# Reading a Binder Interface: Plasmid Stabilization Protein

## The target and the starting design

The target is a plasmid stabilization protein from Burkholderiaceae; the sequence used may be one domain of it. Every structure and every outcome below is computed, and no binding has been measured.

Target sequence: MKARSRLCIELGKMKPGWDDWCAVHDVTPAEGVRQLILDAITADEPEHRAEGTGVMRWTPAGEHRERIEIRLTVSELRAVGQRAAASGFTTNRWVVALIRAQLTRVPQFGEQEMALLAASSHVLATISRSLGSVIRELERDGMAVVADDGHLLTGLKAQIDVHLRAVSELVRANIDRWSR

Starting binder sequence: MKEIIKELKKELRKSNKQYPKELAKVKKNNSPEEYAKELIKLQLVKLMALNKILEKLIEAIEKYKKEKKK

Folding the sequences together gives this model.
């Protein structure tokens, strides 16, 4: 007999869309979430499906319609935690991201990816100020002075290219993580 | 040459005015998913605008260097 742990997921405004998806696929909302989780943690191996057939677990009806409670074994919960951490999510947020990706088919970004995007705004401001300084130098001192400093514009171009590659890689890695 | 520099300054100034306005709109969005998508889009737009200005500057300087050699 396997010990099971509870995982409570808040779906908020996504709950009606998830309920509709589950109705089309003839599963309860909790079983639908459980199936997504099990598919995600076993995607790289031939797998035995968990016993998801015939076991129906309900949150209390009418009190928290935006939330779903699901049951996982201790080993399953540990595997979910490992997958979530590898992607920069908490366990709860990772499961919500699975559901949102299923319903919307768009990339999901974790806290680490969001922090990178926030830092990128600062980098953009720095590049913009540097470019403005070059233009002012051209106005003040003329083309000859700026032309003799060949590293100035090359450095700015390198900064832009590095940043474009970083953002593109973040998007590509996110798409690869959620696409199967 | 002087007209090209004035035009690039105008383009940079326009981009610098627009970016904070659009960022403020993106920050009003409470959904983590929507915020990330809009921020990426905004950052790419800003990067491409900066890259275009920089490429025009490089082109102008290369033209100056060729004329200087003659």
């Amino acid at each position: 007999m396997k010990a099971r742990s509870r995982l409570c997921i808040e779906l908020g405004k996504m709950k009606p869309g998830w309920d509709d998806w589950c109705a089309v696929h003839d599963v309860t909302p909790a079983e639908g979430v459980r199936q997504l989780i099990l598919d995600a943690i076993t995607a790289d191996e031939p797998e035995h499906r968990a016993e998801g057939t015939g076991v129906m677990r309900w949150t209390p009806a009418g009190e928290h319609r935006e939330r779903i409670e699901i049951r996982l074994t201790v080993s399953e919960l540990r595997a979910v935690g490992q997958r979530a951490a590898a992607s920069g999510f908490t366990t709860n947020r990772w499961v919500v991201a699975l559901i949102r990706a299923q319903l919307t088919r768009v990339p999901q970004f974790g806290e680490q990816e969001m922090a990178l995007l926030a830092a990128s705004s600062h980098v953009l401001a720095t590049i913009s100020r540097s470019l403005g300084s070059v233009i002012r130098e051209l106005e003040r001192d003329g083309m000859a002075v700026v032309a003799d400093d060949g590293h100035l514009l090359t450095g700015l171009k390198a900064q832009i290219d590095v940043h474009l590659r970083a953002v593109s890689e973040l998007v590509r890695a996110n798409i690869d993580r959620w696409s199967r | 040459m002087k007209e090209i520099i004035k035009e690039l300054k105008k383009e940079l100034r326009k981009s610098n005015k627009q970016y904070p306005k659009e960022l403020a709109k993106v920050k009003k969005n409470n959904s983590p998913e929507e915020y990330a998508k809009e921020l990426i889009k905004l950052q790419l737009v800003k990067l491409m605008a900066l890259n275009k200005i920089l490429e025009k500057l490089i082109e102008a300087i290369e033209k100056y260097k060729k004329e200087k050699k003659k």

The binder is a 70-residue minibinder with two interface helices. Most of its contacts come from helix 2. At one end, binder residues A36, L39 and I40 meet the target's F109, M114 and L117. In the middle, L47, L50 and L54 lie against target residues such as L124, L131 and I160. At the far end, I61 and Y64 reach the target's M143 and A147. Helix 1 adds a thinner strip, with I5, K9 and L12 near the target's L138, I135 and L131. Charged and polar pairs surround this greasy core: binder K9 with target E139, binder E33 with target R100, and binder N51 with target K157.

Each variant below is compared with the parent, meaning the best design so far.

## K37->F

Swapped into the parent, the K37->F edit is predicted to boost binding to the target, and the variant becomes the new parent. Position 37 is on helix 2, where the lysine only grazes the target's V106. F37 touches V106, P107 and F109, and binder E33 gains a salt bridge with target R93. A likely reason is that an aromatic ring suits this nonpolar loop better than a charged chain does.

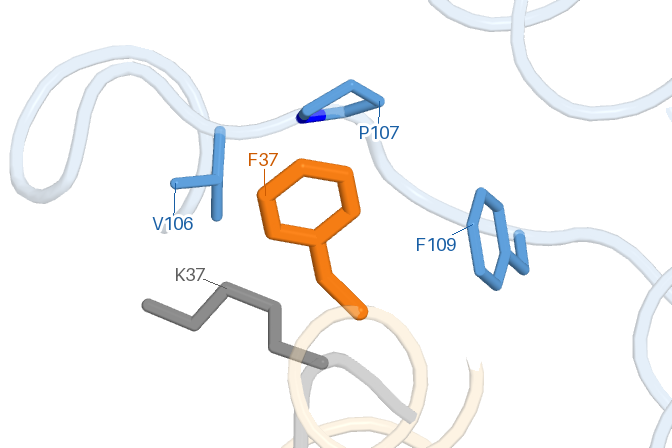
Close-up of K37->F with target residues V106, P107 and F109; the old side chain is gray, the new one orange and the target blue. Only one of the repeated predictions is pictured each time, with dashes for its possible hydrogen bonds; the text counts only contacts that most of the models share.

## R13->D and I40->A

The binder is changed by R13->D and I40->A together. The predicted consequence for binding is no net effect, so the parent stays. Position 13, on helix 1, has no steady target contact with either residue. On helix 2, I40 touches the target's F109, L117, V167 and V171, while A40 keeps only the first two. Binder N16 also loses its hydrogen bond to target S128. The contacts alone don't explain why these losses cost so little.

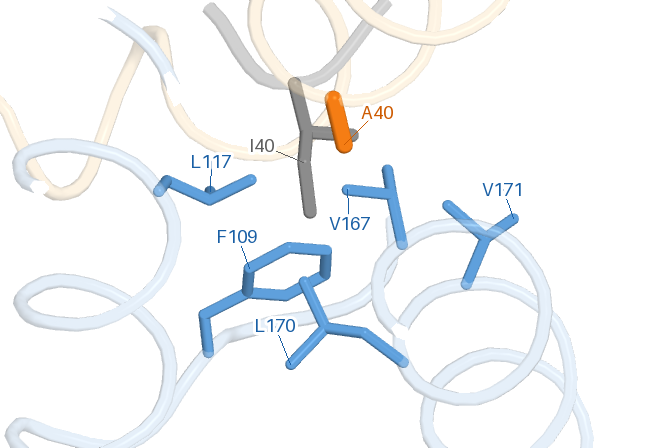
Close-up of I40->A, from the paired variant, with target residues F109, L117, V167, L170 and V171.

## I40->A

The binder bearing I40->A alone is predicted to perform like the parent, which is kept. A40 again gives up the target's V167 and V171. Binder L47 picks up contact with V167, which may offset part of the loss, although binder E33 and E34 lose their salt bridges with target R93 and K13. Isoleucine at position 40 therefore seems to contribute less than its four contacts suggest.

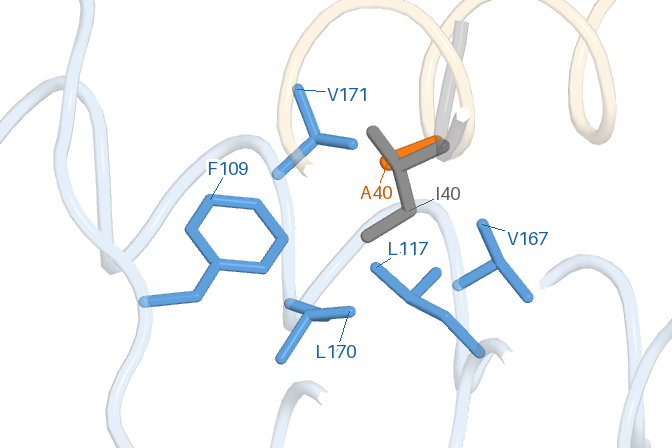
Close-up of I40->A as a single edit, with target residues F109, L117, V167, L170 and V171.

## L50->M

Annotation for L50->M: probably a neutral change, by prediction, and the parent stays. L50 sits mid-helix 2 against the target's I127, S128 and L131. M50 keeps all three and adds L124. Both side chains are nonpolar and similar in size, which plausibly explains the even result.

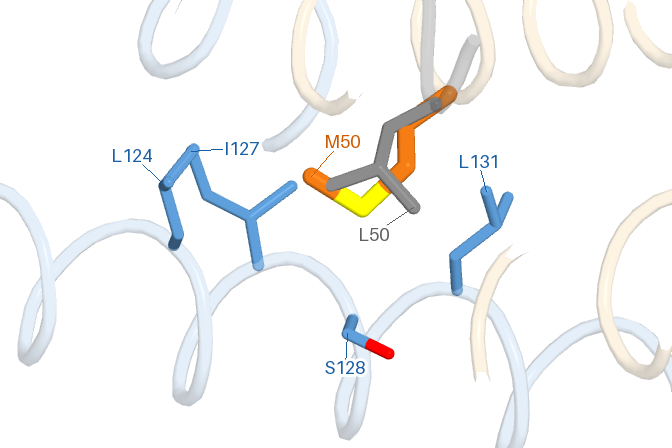
Close-up of L50->M with target residues L124, I127, S128 and L131.

## K9->R and I40->Y

One would expect the variant with K9->R and I40->Y, compared with the parent, to bind the target more tightly; it becomes the new parent. On helix 1, R9 keeps what K9 had: contact with target I135 and E139, and the salt bridge with E139. On helix 2, Y40 still meets F109, V167 and V171 but leaves L117. The larger aromatic side chain may suit this nonpolar patch, but the edits came together, so neither can be given the credit.

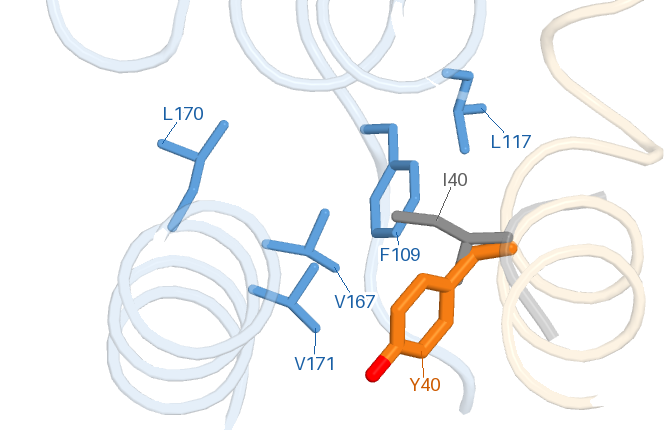
Close-up of I40->Y with target residues F109, L117, V167, L170 and V171.

## L12->V

Swapped into the parent, the L12->V edit is predicted to impair binding to the target, so the parent stays. L12, on helix 1, rests against the target's L131. The shorter V12 loses that contact and only brushes I135. The side chain is still nonpolar, so lost reach is the likely problem.

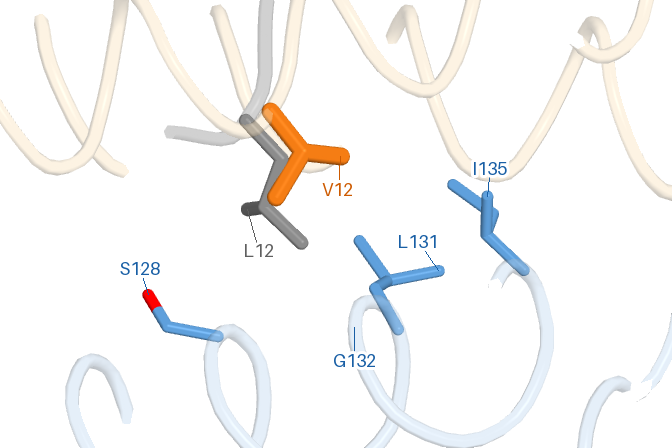
Close-up of L12->V with target residues S128, L131, G132 and I135.

## L47->N

The binder is changed by L47->N. The predicted consequence for binding is impairment, and the parent is kept. L47 lies on helix 2 against the target's L124, I160 and L164. N47 makes hydrogen bonds to H163 and to the backbone of I160, yet loses its contact with L124. These new polar bonds probably don't repay the cost of placing a polar side chain in a greasy site.

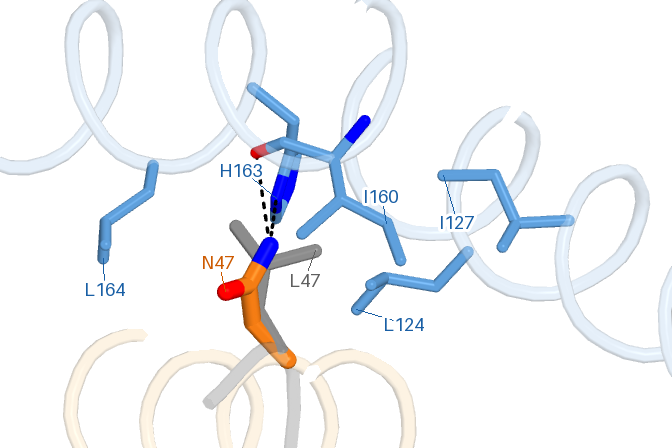
Close-up of L47->N with target residues L124, I127, I160, H163 and L164.

## L12->E and E33->I

The binder bearing L12->E and E33->I is predicted to underperform the parent by a wide margin, so the parent stays. On helix 1, E12 trades contact with the target's L131 for I135 and a salt bridge with R136. On helix 2, I33 touches target R100 but gives up E33's salt bridge with R93. A charge near L131 and a lost charge pair near R93 could both hurt; the pairing hides their shares.

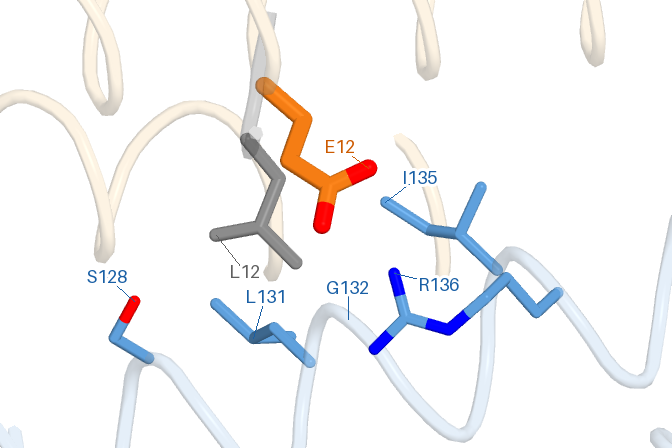
Close-up of L12->E with target residues S128, L131, G132, I135 and R136.

## Y40->A and Q43->N

Annotation for Y40->A with Q43->N: probably a worse binder, by prediction, and the parent remains. Both positions are on helix 2. A40 meets the target's F109 and L117 but loses V167 and V171. N43 bonds to S120 and S121 and still touches L124, but Q43's hydrogen bond to the backbone of L117 is gone. Smaller side chains at both sites may each contribute, and this variant can't separate them.

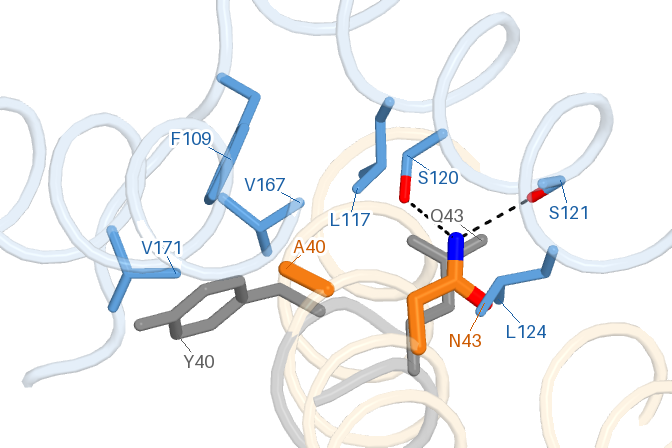
Close-up of Y40->A and Q43->N with target residues F109, L117, S120, S121, L124, V167 and V171.

## A36->Q and Q43->A

One would expect the variant with A36->Q and Q43->A, compared with the parent, to bind the target far more weakly; the parent stays. On helix 2, Q36 keeps A36's contact with target F109 and adds M114. A43 loses Q43's hydrogen bonds to S121 and to the backbone of L117, leaving only slight contact with S120 and L124. Losing those polar bonds is a plausible cause, though the bulkier, polar Q36 may also contribute.

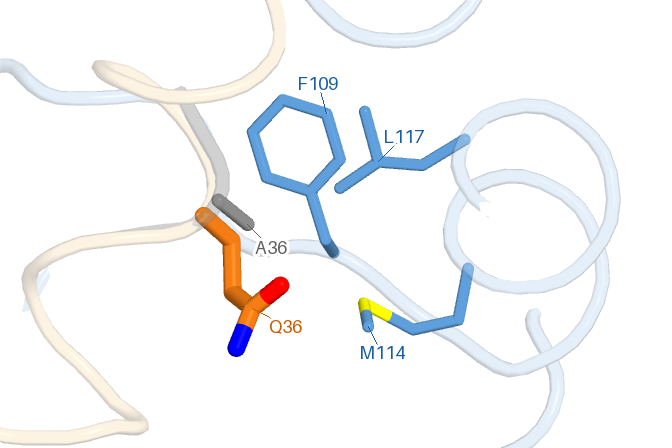
Close-up of A36->Q with target residues F109, M114 and L117.

## L47->F

Swapped into the parent, the L47->F edit is not predicted to alter binding to the target, so the parent is kept. F47 retains contact with the target's L124 and L164, leaves I160, and adds S120, V123 and H163. The site seems to accept a larger side chain as long as it stays nonpolar.

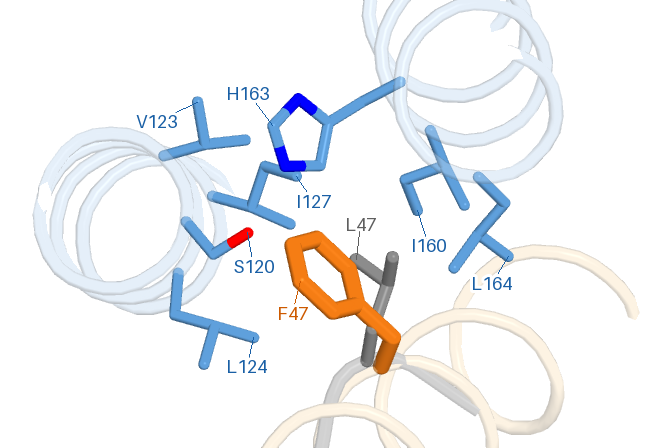
Close-up of L47->F with target residues S120, V123, L124, I127, I160, H163 and L164.

## R9->E

The binder is changed by R9->E. The predicted consequence for binding is no net effect, and the parent stays. R9 pairs with target E139 on helix 1, whereas E9 places a like charge near it and keeps only the contact with I135. The salt bridge therefore appears to carry little weight in the prediction.

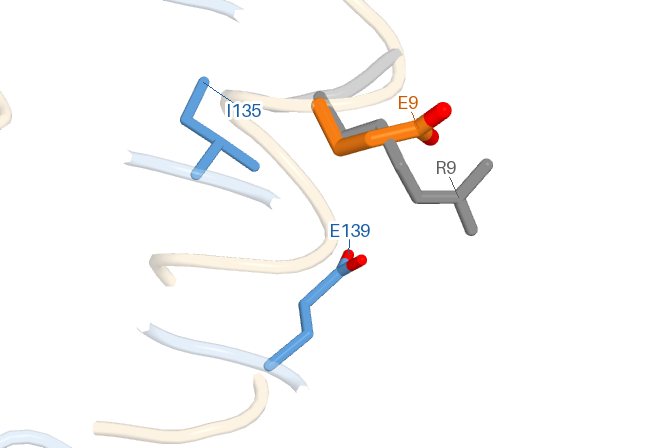
Close-up of R9->E with target residues I135 and E139.

## L39->A

The binder bearing L39->A is predicted to underperform the parent, which is kept. L39 is on helix 2, against the target's L117. A39 still touches L117, but with a much smaller side chain, so reduced nonpolar contact is the likely reason. Binder E34 also loses its salt bridge with target K13.

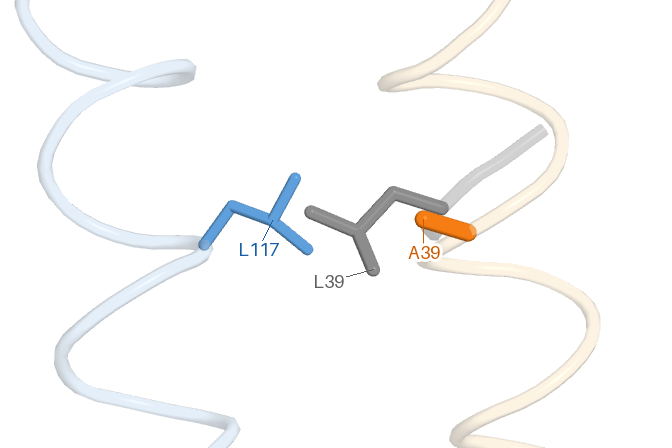
Close-up of L39->A with target residue L117.

## M1->W

Annotation for M1->W: probably a neutral change, by prediction, so the parent stays. Position 1 is in the loop before helix 1. M1 touches the target's M143; W1 keeps that contact and adds G142. Extra aromatic bulk seems to bring little here, and binder K65 loses a hydrogen bond to the backbone of target A147.

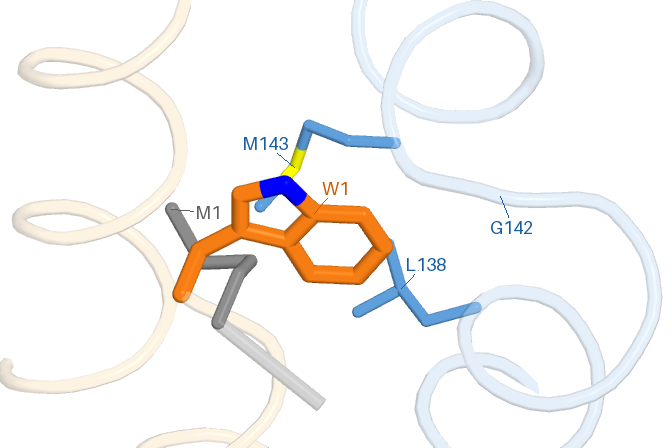
Close-up of M1->W with target residues L138, G142 and M143.

## R9->H

One would expect the R9->H variant, compared with the parent, to bind the target just as tightly; the parent is kept. H9 still touches I135 and E139, adds R136, and has a hydrogen bond to E139 in place of the salt bridge. Like the R9->E result, this suggests a tolerant position.

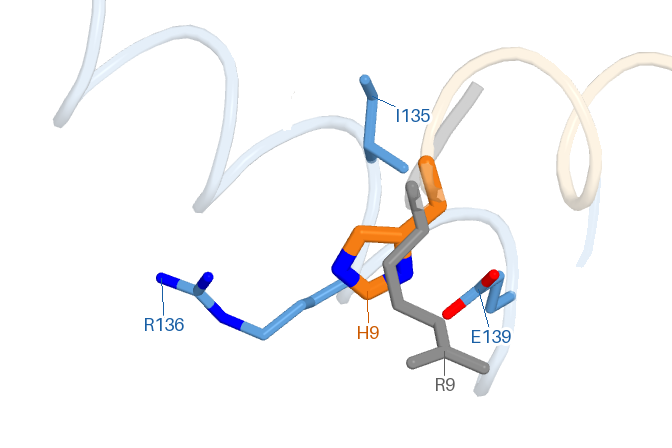
Close-up of R9->H with target residues I135, R136 and E139.

## L8->W and F37->M

Swapped into the parent, L8->W and F37->M together are predicted to impair binding to the target, so the parent stays. On helix 1, W8 exchanges a faint touch on target I135 for contact with L138. On helix 2, M37 keeps P107 and F109 but loses V106. Losing the aromatic ring at 37 may matter, but the tryptophan could be at fault too.

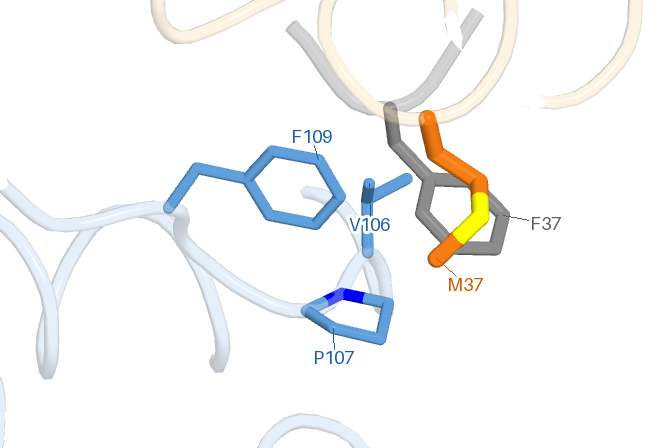
Close-up of F37->M with target residues V106, P107 and F109.

## L12->M and E33->L

The binder is changed by L12->M and E33->L. The predicted consequence for binding is impairment, and the parent is kept. M12 holds the target's L131 and adds S128 and I135, so its own contacts don't explain the drop. L33 touches R100 but loses E33's salt bridge with R93, a possible cause that the pairing leaves unproven.

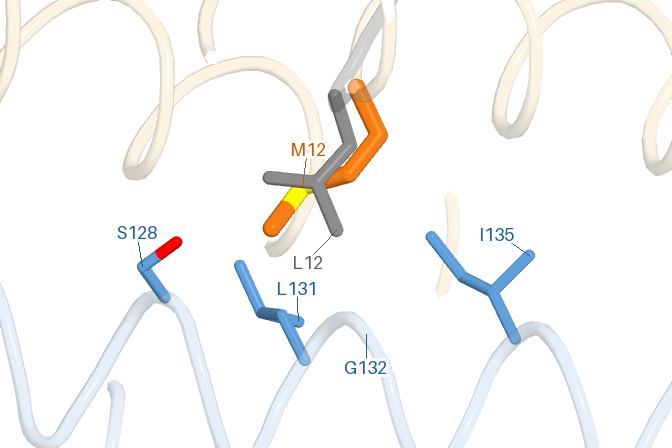
Close-up of L12->M with target residues S128, L131, G132 and I135.

## The best design

The overall best is the parent carrying K37->F, K9->R and I40->Y. It is predicted to bind far better than the starting design.

Final binder sequence: MKEIIKELRKELRKSNKQYPKELAKVKKNNSPEEYAFELYKLQLVKLMALNKILEKLIEAIEKYKKEKKK

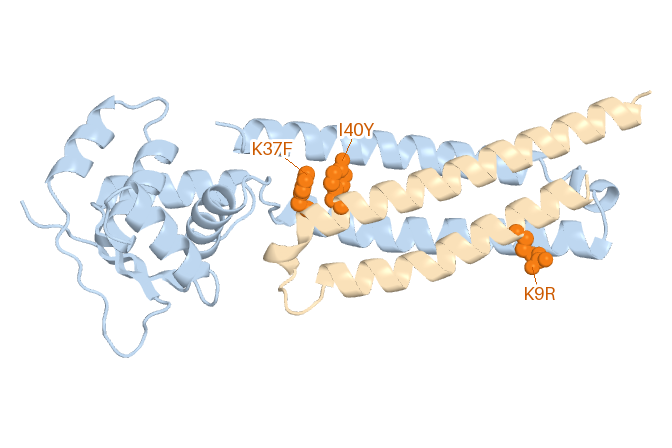
The whole final complex, with the target pale blue, the binder pale orange and the side chains that differ from the start shown as orange spheres.

## What this target wants from a binder

The predictions favor a nonpolar face on helix 2. Position 37 does well with an aromatic side chain against the target's V106, P107 and F109. Position 39 needs more bulk than alanine against L117. Position 47 should stay nonpolar: leucine and phenylalanine do equally well, while asparagine does worse. Leucine and methionine are interchangeable at 50.

Position 40 is less certain. Isoleucine and alanine perform alike, and tyrosine arrived alongside K9->R. Since position 9 later tolerates glutamate and histidine, tyrosine is the likelier source of that gain.

On helix 1, leucine is the safest choice at 12. Valine is predicted to be worse on its own, while glutamate and methionine failed only in company with changes at E33. It is prudent to keep E33, which can pair with target R93, and Q43, which bonds to S121 and the backbone of L117, though neither was tested alone.

Above all, avoid polar replacements in the greasy core, and don't assume that a new hydrogen bond or salt bridge will pay for lost nonpolar contact.